A phenylalanine on a loop, flanked by a sheet and a glycine-tipped tail, marked the binding site on the molybdopterin synthase sulfur carrier subunit from Panagrolaimidae. A helical minibinder of 93 residues addressed this site with its first and third helices. Every structure and binding effect described here was computed, not measured.

Target: MTFEVHILLFGSARELAGNDRIKINVKPQTTTAEIVHEISEKYPILKEIAPHCVLAVGERYRHHHERLFLESSTEIALIPPISGG

Starting binder: RPRTPAEDRRFERRARVQMAVLEVVKDRFEQLRAADPNNPELARRADEEIAEIDRELEDAKHEARDHEELSRRLRRIIDKHQGALEEIYRENQ

Modelled complex:
Amino acid sequence: MTFEVHILLFGSARELAGNDRIKINVKPQTTTAEIVHEISEKYPILKEIAPHCVLAVGERYRHHHERLFLESSTEIALIPPISGG
Amino acid sequence: RPRTPAEDRRFERRARVQMAVLEVVKDRFEQLRAADPNNPELARRADEEIAEIDRELEDAKHEARDHEELSRRLRRIIDKHQGALEEIYRENQ
């Protein structure tokens, strides 16, 4: 089963997407890597930056490969890396 | 504007995520300072940005009338300081 969540966008991610938010479908039990994959598949413009972004899920920011338990009310943010590099 | 308790709770959850985003932004300023310890001007700028984030966050928490306004204020704070991070990176290429 999947449900829709909104992902808040900031910085270069917001600029690339042209929107403050995007929507993806997720499973209740998932990982940060799976979320990044779903973003990349649904929004190809974000594909190059999404694996390098930090996710904030609920009240915590997350790094790669963390296991997550999501509900439809869960808020998520995609924080792009610092430009340059 | 959101008036129901459910809508306000959604904005509250959004504000909590946005506060986590601000923690990431502050960590990035700390990382800039730590990565270039021989650059006192960068260190001063990073410290000023962190202090301003903390001040702006406290002001937003005390001044916002509801969670929707809090969320709007938090987005502006995030955008401002993410912009500052990007400027610093461009200046130090």
């Amino acid at each position: 089963m999947t449900f829709e969540v909104h992902i808040l966008l900031f910085g270069s991610a917001r600029e690339l997407a042209g929107n403050d938010r995007i929507k993806i479908n997720v499973k209740p039990q998932t990982t940060t890597a799976e979320i990044v994959h779903e973003i990349s598949e649904k929004y190809p413009i974000l594909k190059e930056i999404a694996p390098h972004c930090v996710l904030a899920v609920g009240e915590r920011y997350r790094h790669h490969h963390e296991r997550l338990f999501l509900e439809s009310s869960t808020e998520i943010a995609l924080i792009p890396p610092i430009s340059g590099g | 504007r959101p008036r129901t308790p459910a809508e306000d709770r959604r904005f509250e959850r959004r504000a909590r995520v946005q506060m986590a985003v601000l923690e990431v932004v502050k960590d990035r300023f700390e990382q800039l300072r730590a990565a270039d310890p021989n650059n006192p001007e960068l260190a001063r700028r990073a410290d000023e940005e962190i202090a301003e984030i903390d001040r702006e966050l406290e002001d937003a928490k005390h001044e916002a009338r509801d969670h929707e306004e809090l969320s709007r204020r938090l987005r502006r704070i995030i955008d401002k300081h993410q912009g500052a991070l990007e400027e610093i990176y461009r200046e130090n290429q």

Each design was built on the best so far, called the reference, and compared with it. Edited positions are always the binder's.

## Design 1

The edits were V to I at position 17, A to R at 20, and Y to F at 89. V17 had touched target G58, E75 and A77, A20 target R60, and Y89 target I82, S83 and G84. The set was predicted to destabilize the complex strongly. I17 shifted toward target A56 and V57, R20 made only glancing contacts, and neighboring binder residues lost target E59 and Y61. The long arginine may have pushed the helix away.

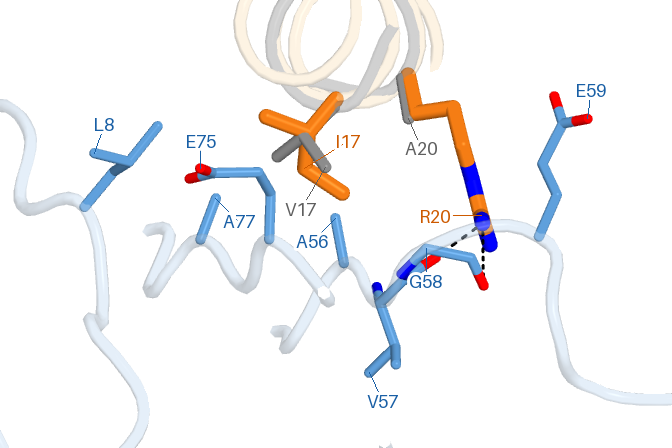
V to I at 17 and A to R at 20 near target A56, E59 and E75, with old side chains gray, new ones orange and target residues blue. The close-ups each come from a single predicted structure, whose polar contacts are dashed; some don't hold up in repeat predictions, and the text doesn't count them.

## Design 2

Next came R to K at position 28, E to M at 86, and Y to F at 89. R28 had hydrogen-bonded to the backbone of target P80, E86 had grazed target G11, and Y89 had lain along the target's tail. The predicted effect was deleterious. M86 reached target I82 and G85, but K28 lacked the backbone bond, possibly the greater loss.

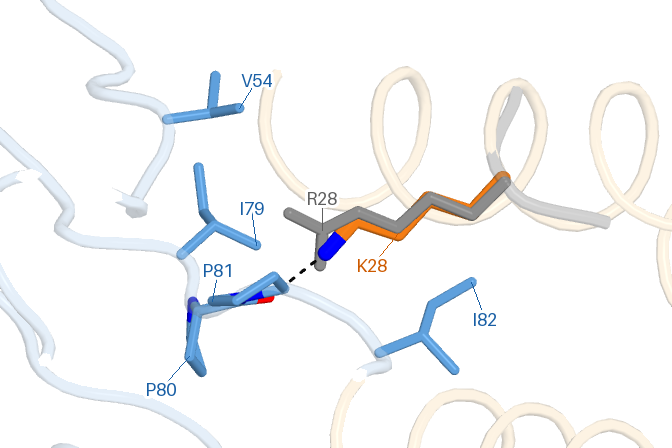
R to K at 28 beside target P80 and I82.

## Design 3

R to Q at position 75 and I to L at 78 accompanied Y to F at 89. The old residues had met target D20, F10 and the tail, respectively. A large destabilization was predicted. L78 kept target F10, but Q75 lost the salt bridge to D20, and binder R14 lost its bridge to target E75. The two losses may have added up.

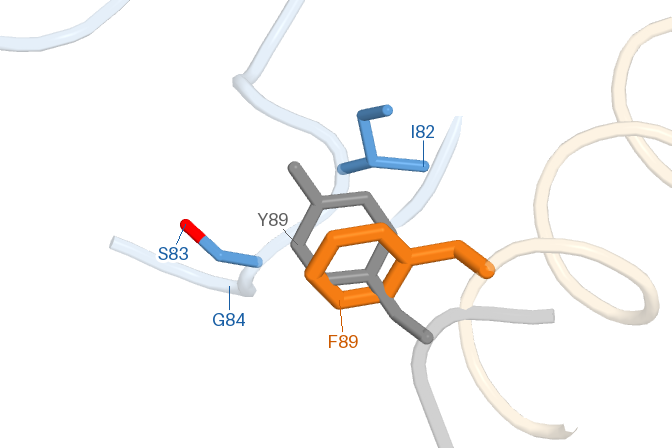
Y to F at 89 beside target I82, S83 and G84.

## Design 4

The edits were R to K at position 10, R to E at 16, and E to A at 23. R10 had brushed target E75, R16 had formed a salt bridge with target E59, and E23 had rested on target Y61. This was predicted to be highly deleterious. No reliable binding arrangement emerged, so contacts could not explain it.

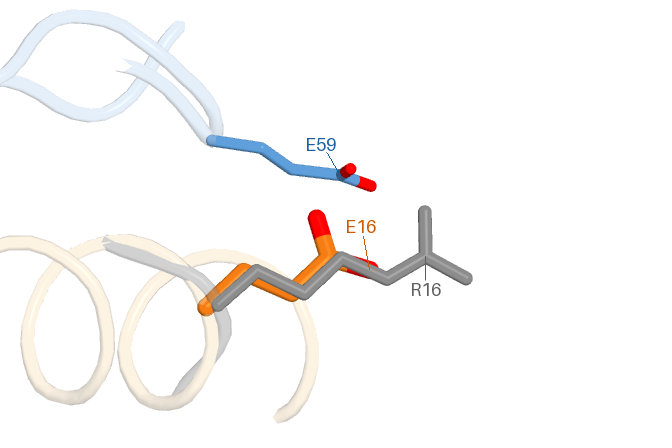
R to E at 16 near target E59, overlaid on the reference's pose.

## Design 5

This design carried R to Q at position 28, Q to E at 82, and E to R at 87. R28 had bonded to target P80, Q82 had grazed target F10, I79 and P80, and E87 had no stable partner. The edits were predicted to stabilize the complex, and all three entered the reference. Q28 kept the backbone bond, E82 added one to target G11, and binder V24 and L32 gained target V54 and I82. Anchoring two loops by their backbones plausibly helped.

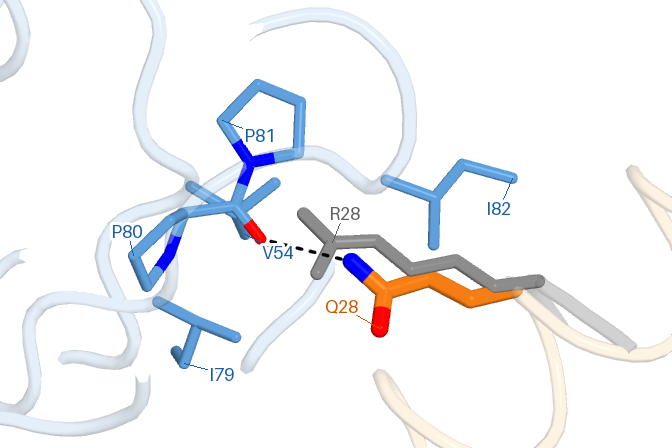
R to Q at 28 beside target P80 and I82.

## Design 6

V to L at position 24 came with Q to I at 28 and Q to S at 31. V24 had contacted target V54, Y61 and I79, Q28 had bonded to target P80, and Q31 had skimmed target I82. The prediction was strongly deleterious. L24 kept its partners, but S31 lost contact and I28, with no polar group, lost the bond. That probably loosened the hold on the tail.

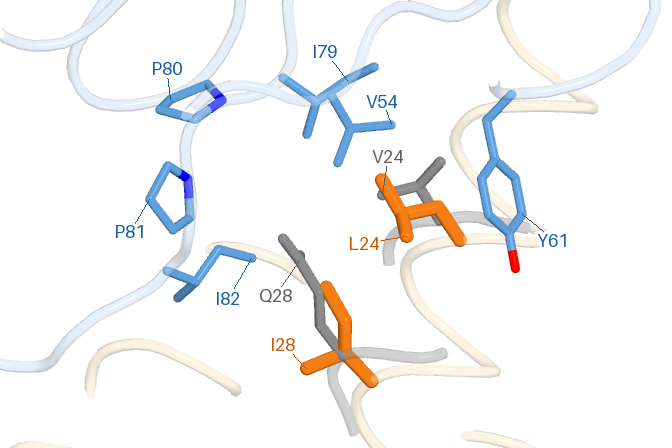
V to L at 24 and Q to I at 28 near target V54, Y61 and P80.

## Design 7

The edits were Q to E at position 28, L to V at 32, and E to K at 82, where the old residues had engaged target P80, I82 and G11, respectively. Together they were predicted to destabilize the complex greatly. V32 hardly reached target I82, and K82 traded G11 for P80. E28 lost its bond, presumably because a carboxylate cannot donate to a backbone carbonyl.

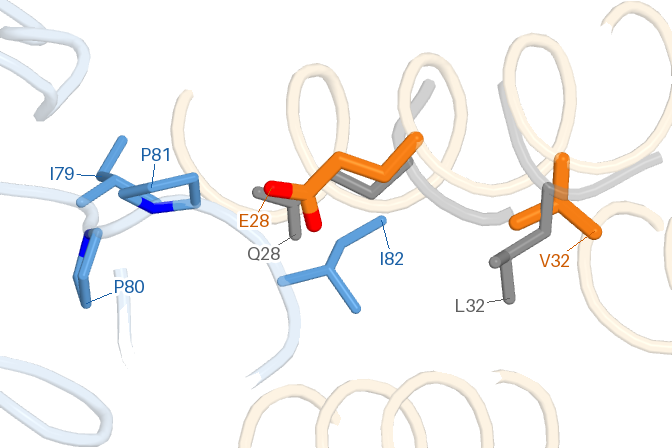
Q to E at 28 and L to V at 32 beside target P80 and I82.

## Design 8

Here Q to F at position 28 joined R to K at 75 and Y to F at 89. Their predecessors had met target P80, D20 and S83, respectively. The predicted destabilization was large. F28 spread across target I79 through I82, but the P80 bond, the D20 bridge and binder D27's bond to target Y61 vanished. Extra packing apparently did not repay these polar losses.

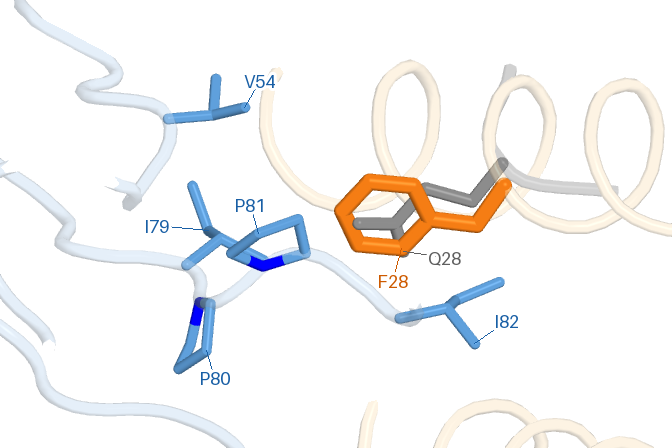
Q to F at 28 against target I79, P80, P81 and I82.

## Design 9

The edits were P to R at position 2, L to K at 32, and A to F at 43. Only L32 had touched the target, at I82. They were predicted to be very deleterious. None of the new residues made steady contact. Losing a hydrophobic partner for target I82 may have mattered, but hardly explained so large an effect.

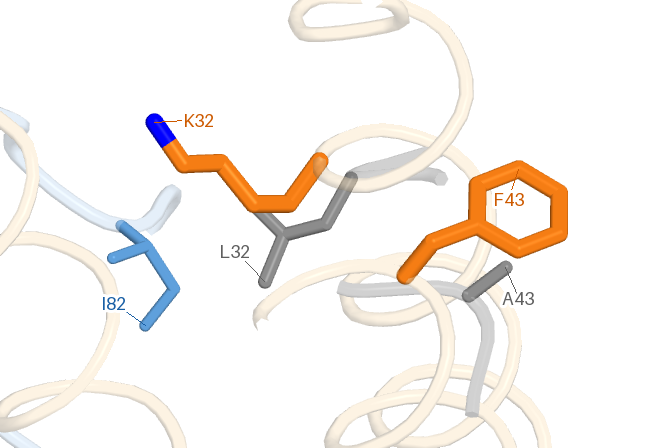
L to K at 32 and A to F at 43, with target I82.

## Design 10

Three charges were reversed: R to E at position 16, E to R at 23, and R to E at 75. The arginines had paired with target E59 and D20, and E23 had touched target Y61. The predicted effect was neutral, and the reference stayed. Both new glutamates faced like charges, while R23 bonded to the backbone of target E59, perhaps compensating. Neither salt bridge appeared indispensable.

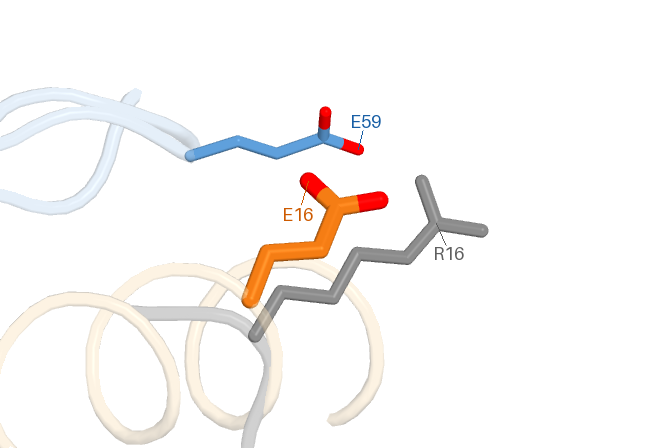
R to E at 16 beside target E59.

## Design 11

V to L at position 21, E to F at 23, and I to Y at 78 came next. V21 had contacted target F10 and I79, E23 target Y61, and I78 target F10. Severe destabilization was predicted, with no trustworthy placement of the binder. Crowding around target F10 was a possible but untested cause.

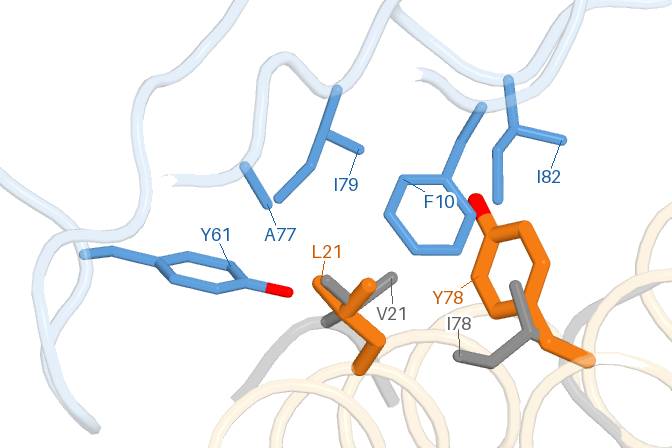
V to L at 21 and I to Y at 78 near target F10 and I79.

## Design 12

The edits were R to Q at position 10, V to L at 17, and E back to Q at 82. R10 had brushed target E75, V17 had touched target G58, E75 and A77, and E82 had bonded to target G11. The combination was predicted to be beneficial and became the reference. Q10 hydrogen-bonded to target E75 and the S73 backbone, L17 covered target L8, A56, V57, E75, I76 and A77, and Q82 kept the G11 bond. Fuller coverage of the sheet and the new bonds may both have contributed.

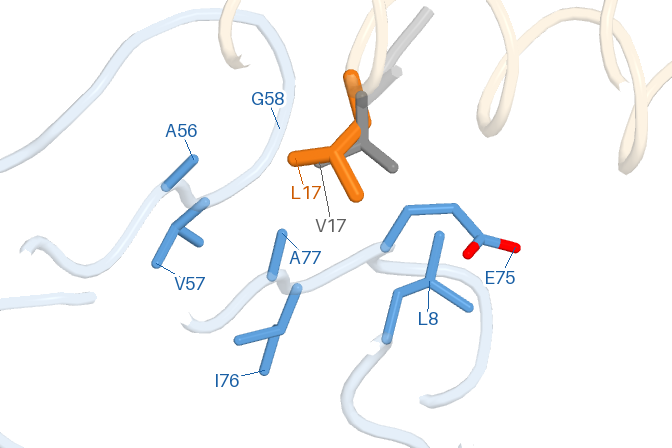
V to L at 17 against target L8, A56, I76 and A77.

## Design 13

R to K at position 13 came with Q to D at 18 and Q to N at 31. R13 had rested on target S73 and Q31 on target I82, while Q18 had no regular partner. The complex was predicted to be destabilized. K13 bonded to target S73, but N31 lost I82 and binder R14 left target L8. D18 brought a charge near hydrophobic target F10, possibly at a cost.

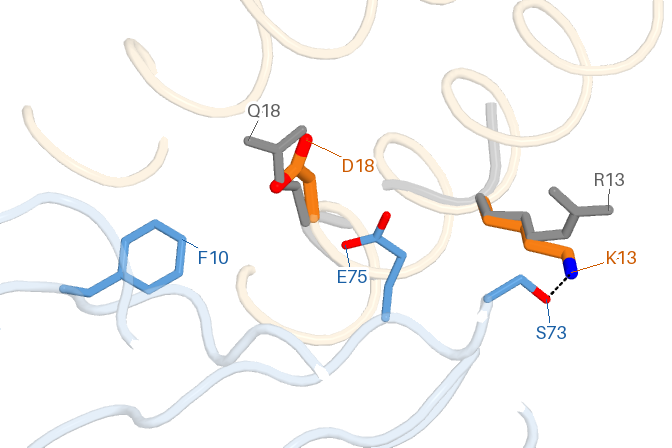
R to K at 13 and Q to D at 18 near target F10, S73 and E75.

## Design 14

The edits were L to F at position 17, A to S at 20, and D to I at 79. L17 had covered the target's sheet, A20 had touched target R60, and D79 had paired with target R14. A strongly deleterious effect was predicted. F17 kept most partners, S20 moved to target E59, and I79 touched target R14 without a salt bridge. Binder contacts with target L8 and V54 disappeared, suggesting that the ring displaced the helix.

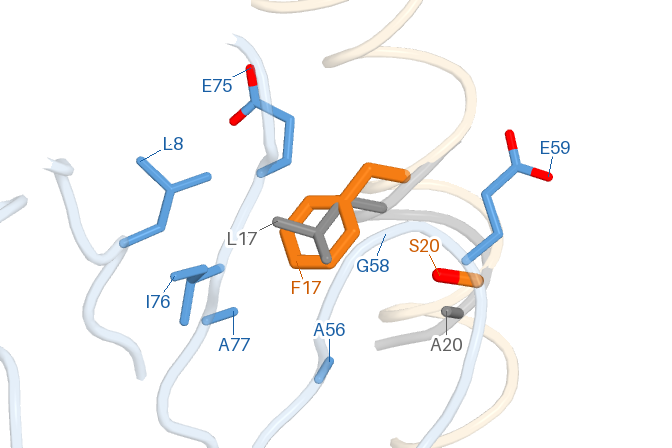
L to F at 17 and A to S at 20 near target L8, A56 and E59.

## Design 15

This design combined R to N at position 75, D to M at 79, and Q to Y at 82, replacing the partners of target D20, R14 and G11. It was predicted to destabilize the complex. M79 lay against target F10 and R14, and Y82 bonded to the backbone of target P80. These gains seemingly fell short of replacing two salt bridges and the G11 bond.

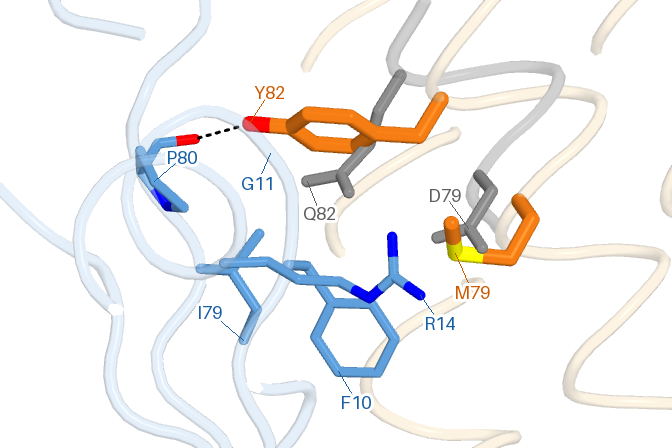
Q to Y at 82 and D to M at 79 near target F10, R14 and P80.

## Design 16

The edits were A to Y at position 20, I to Q at 78, and E to Y at 86. A20 had touched target R60, I78 target F10, and E86, faintly, target G11 and the tail. The prediction was highly deleterious, and the binder's placement was uncertain. Bulk at 20 or polarity beside target F10 could have been responsible.

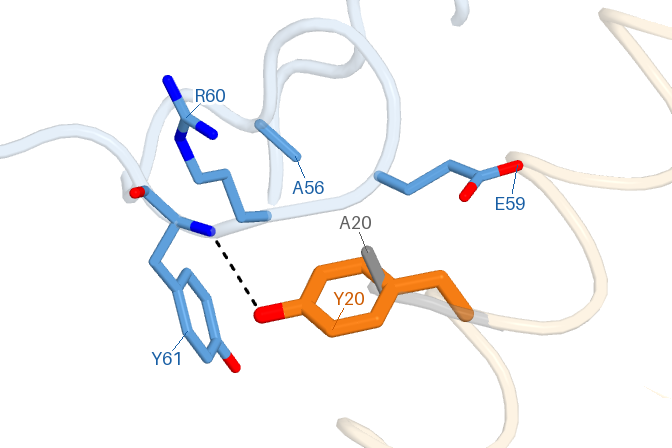
A to Y at 20 near target E59, R60 and Y61.

## Design 17

Q back to R at position 10 joined M to F at 19 and A to V at 20. Q10 had bonded to target S73 and E75, M19 had no steady partner, and A20 had touched target R60. The edits were predicted to be deleterious. V20 added target E59 and Y61, and F19 stayed unengaged. R10 lost both bonds, which hinted that glutamine suited this position better.

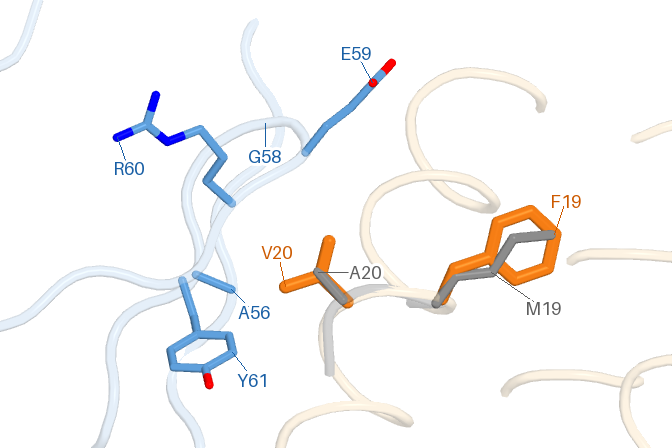
A to V at 20 and M to F at 19 near target E59, R60 and Y61.

## Design 18

The edits were Q to H at position 10, I to W at 78, and Q to L at 82. The glutamines had bonded to target S73, E75 and G11, and I78 had contacted target F10. A large destabilization was predicted. W78 and L82 both met target F10, but those bonds disappeared, as did binder Q28's bond to target P80. Hydrophobic bulk again seemed a poor substitute for polar anchors.

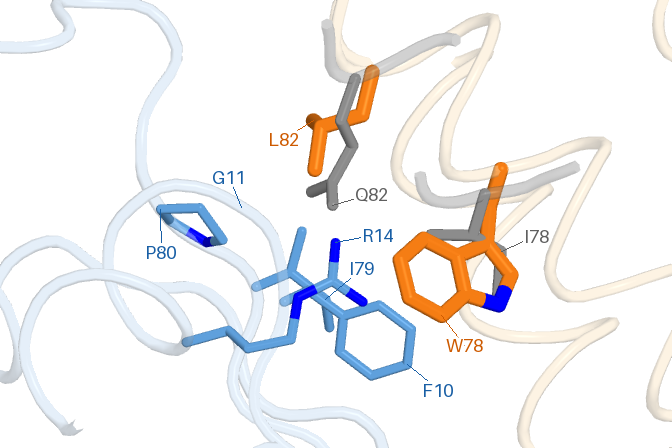
Q to L at 82 and I to W at 78 near target F10 and G11.

## What the predictions favored

Design 12 was the best overall, with a confidently modelled interface and a predicted complex far more stable than the starting one. It retained R to Q at position 10, V to L at 17, R to Q at 28, and E to R at 87.

Final binder: RPRTPAEDRQFERRARLQMAVLEVVKDQFEQLRAADPNNPELARRADEEIAEIDRELEDAKHEARDHEELSRRLRRIIDKHQGALERIYRENQ

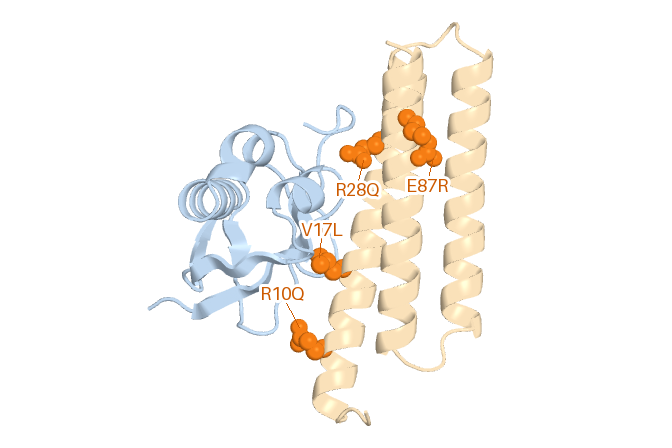
The final complex, with the target pale blue, the binder pale orange and side chains that differ from the start as orange spheres.

Because edits always came in threes, preferences at single positions remained inferences. The predictions favored a moderately sized aliphatic core: binder L17 on the target's sheet, V21 and I78 against target F10, and V24 against target V54, Y61 and I79, with a small alanine at 20. Around it they favored glutamines at 10, 28 and 82, bonded to the backbones of target S73, P80 and G11. Binder R14 and D79 paired with target E75 and R14, and Y89 lay along the tail, while the charges at 16 and 75 seemed more negotiable.

The patterns to avoid were aromatic bulk at 17, 20 or 78, larger residues at 20 generally, and any side chain at 28 that gave up the bond to target P80.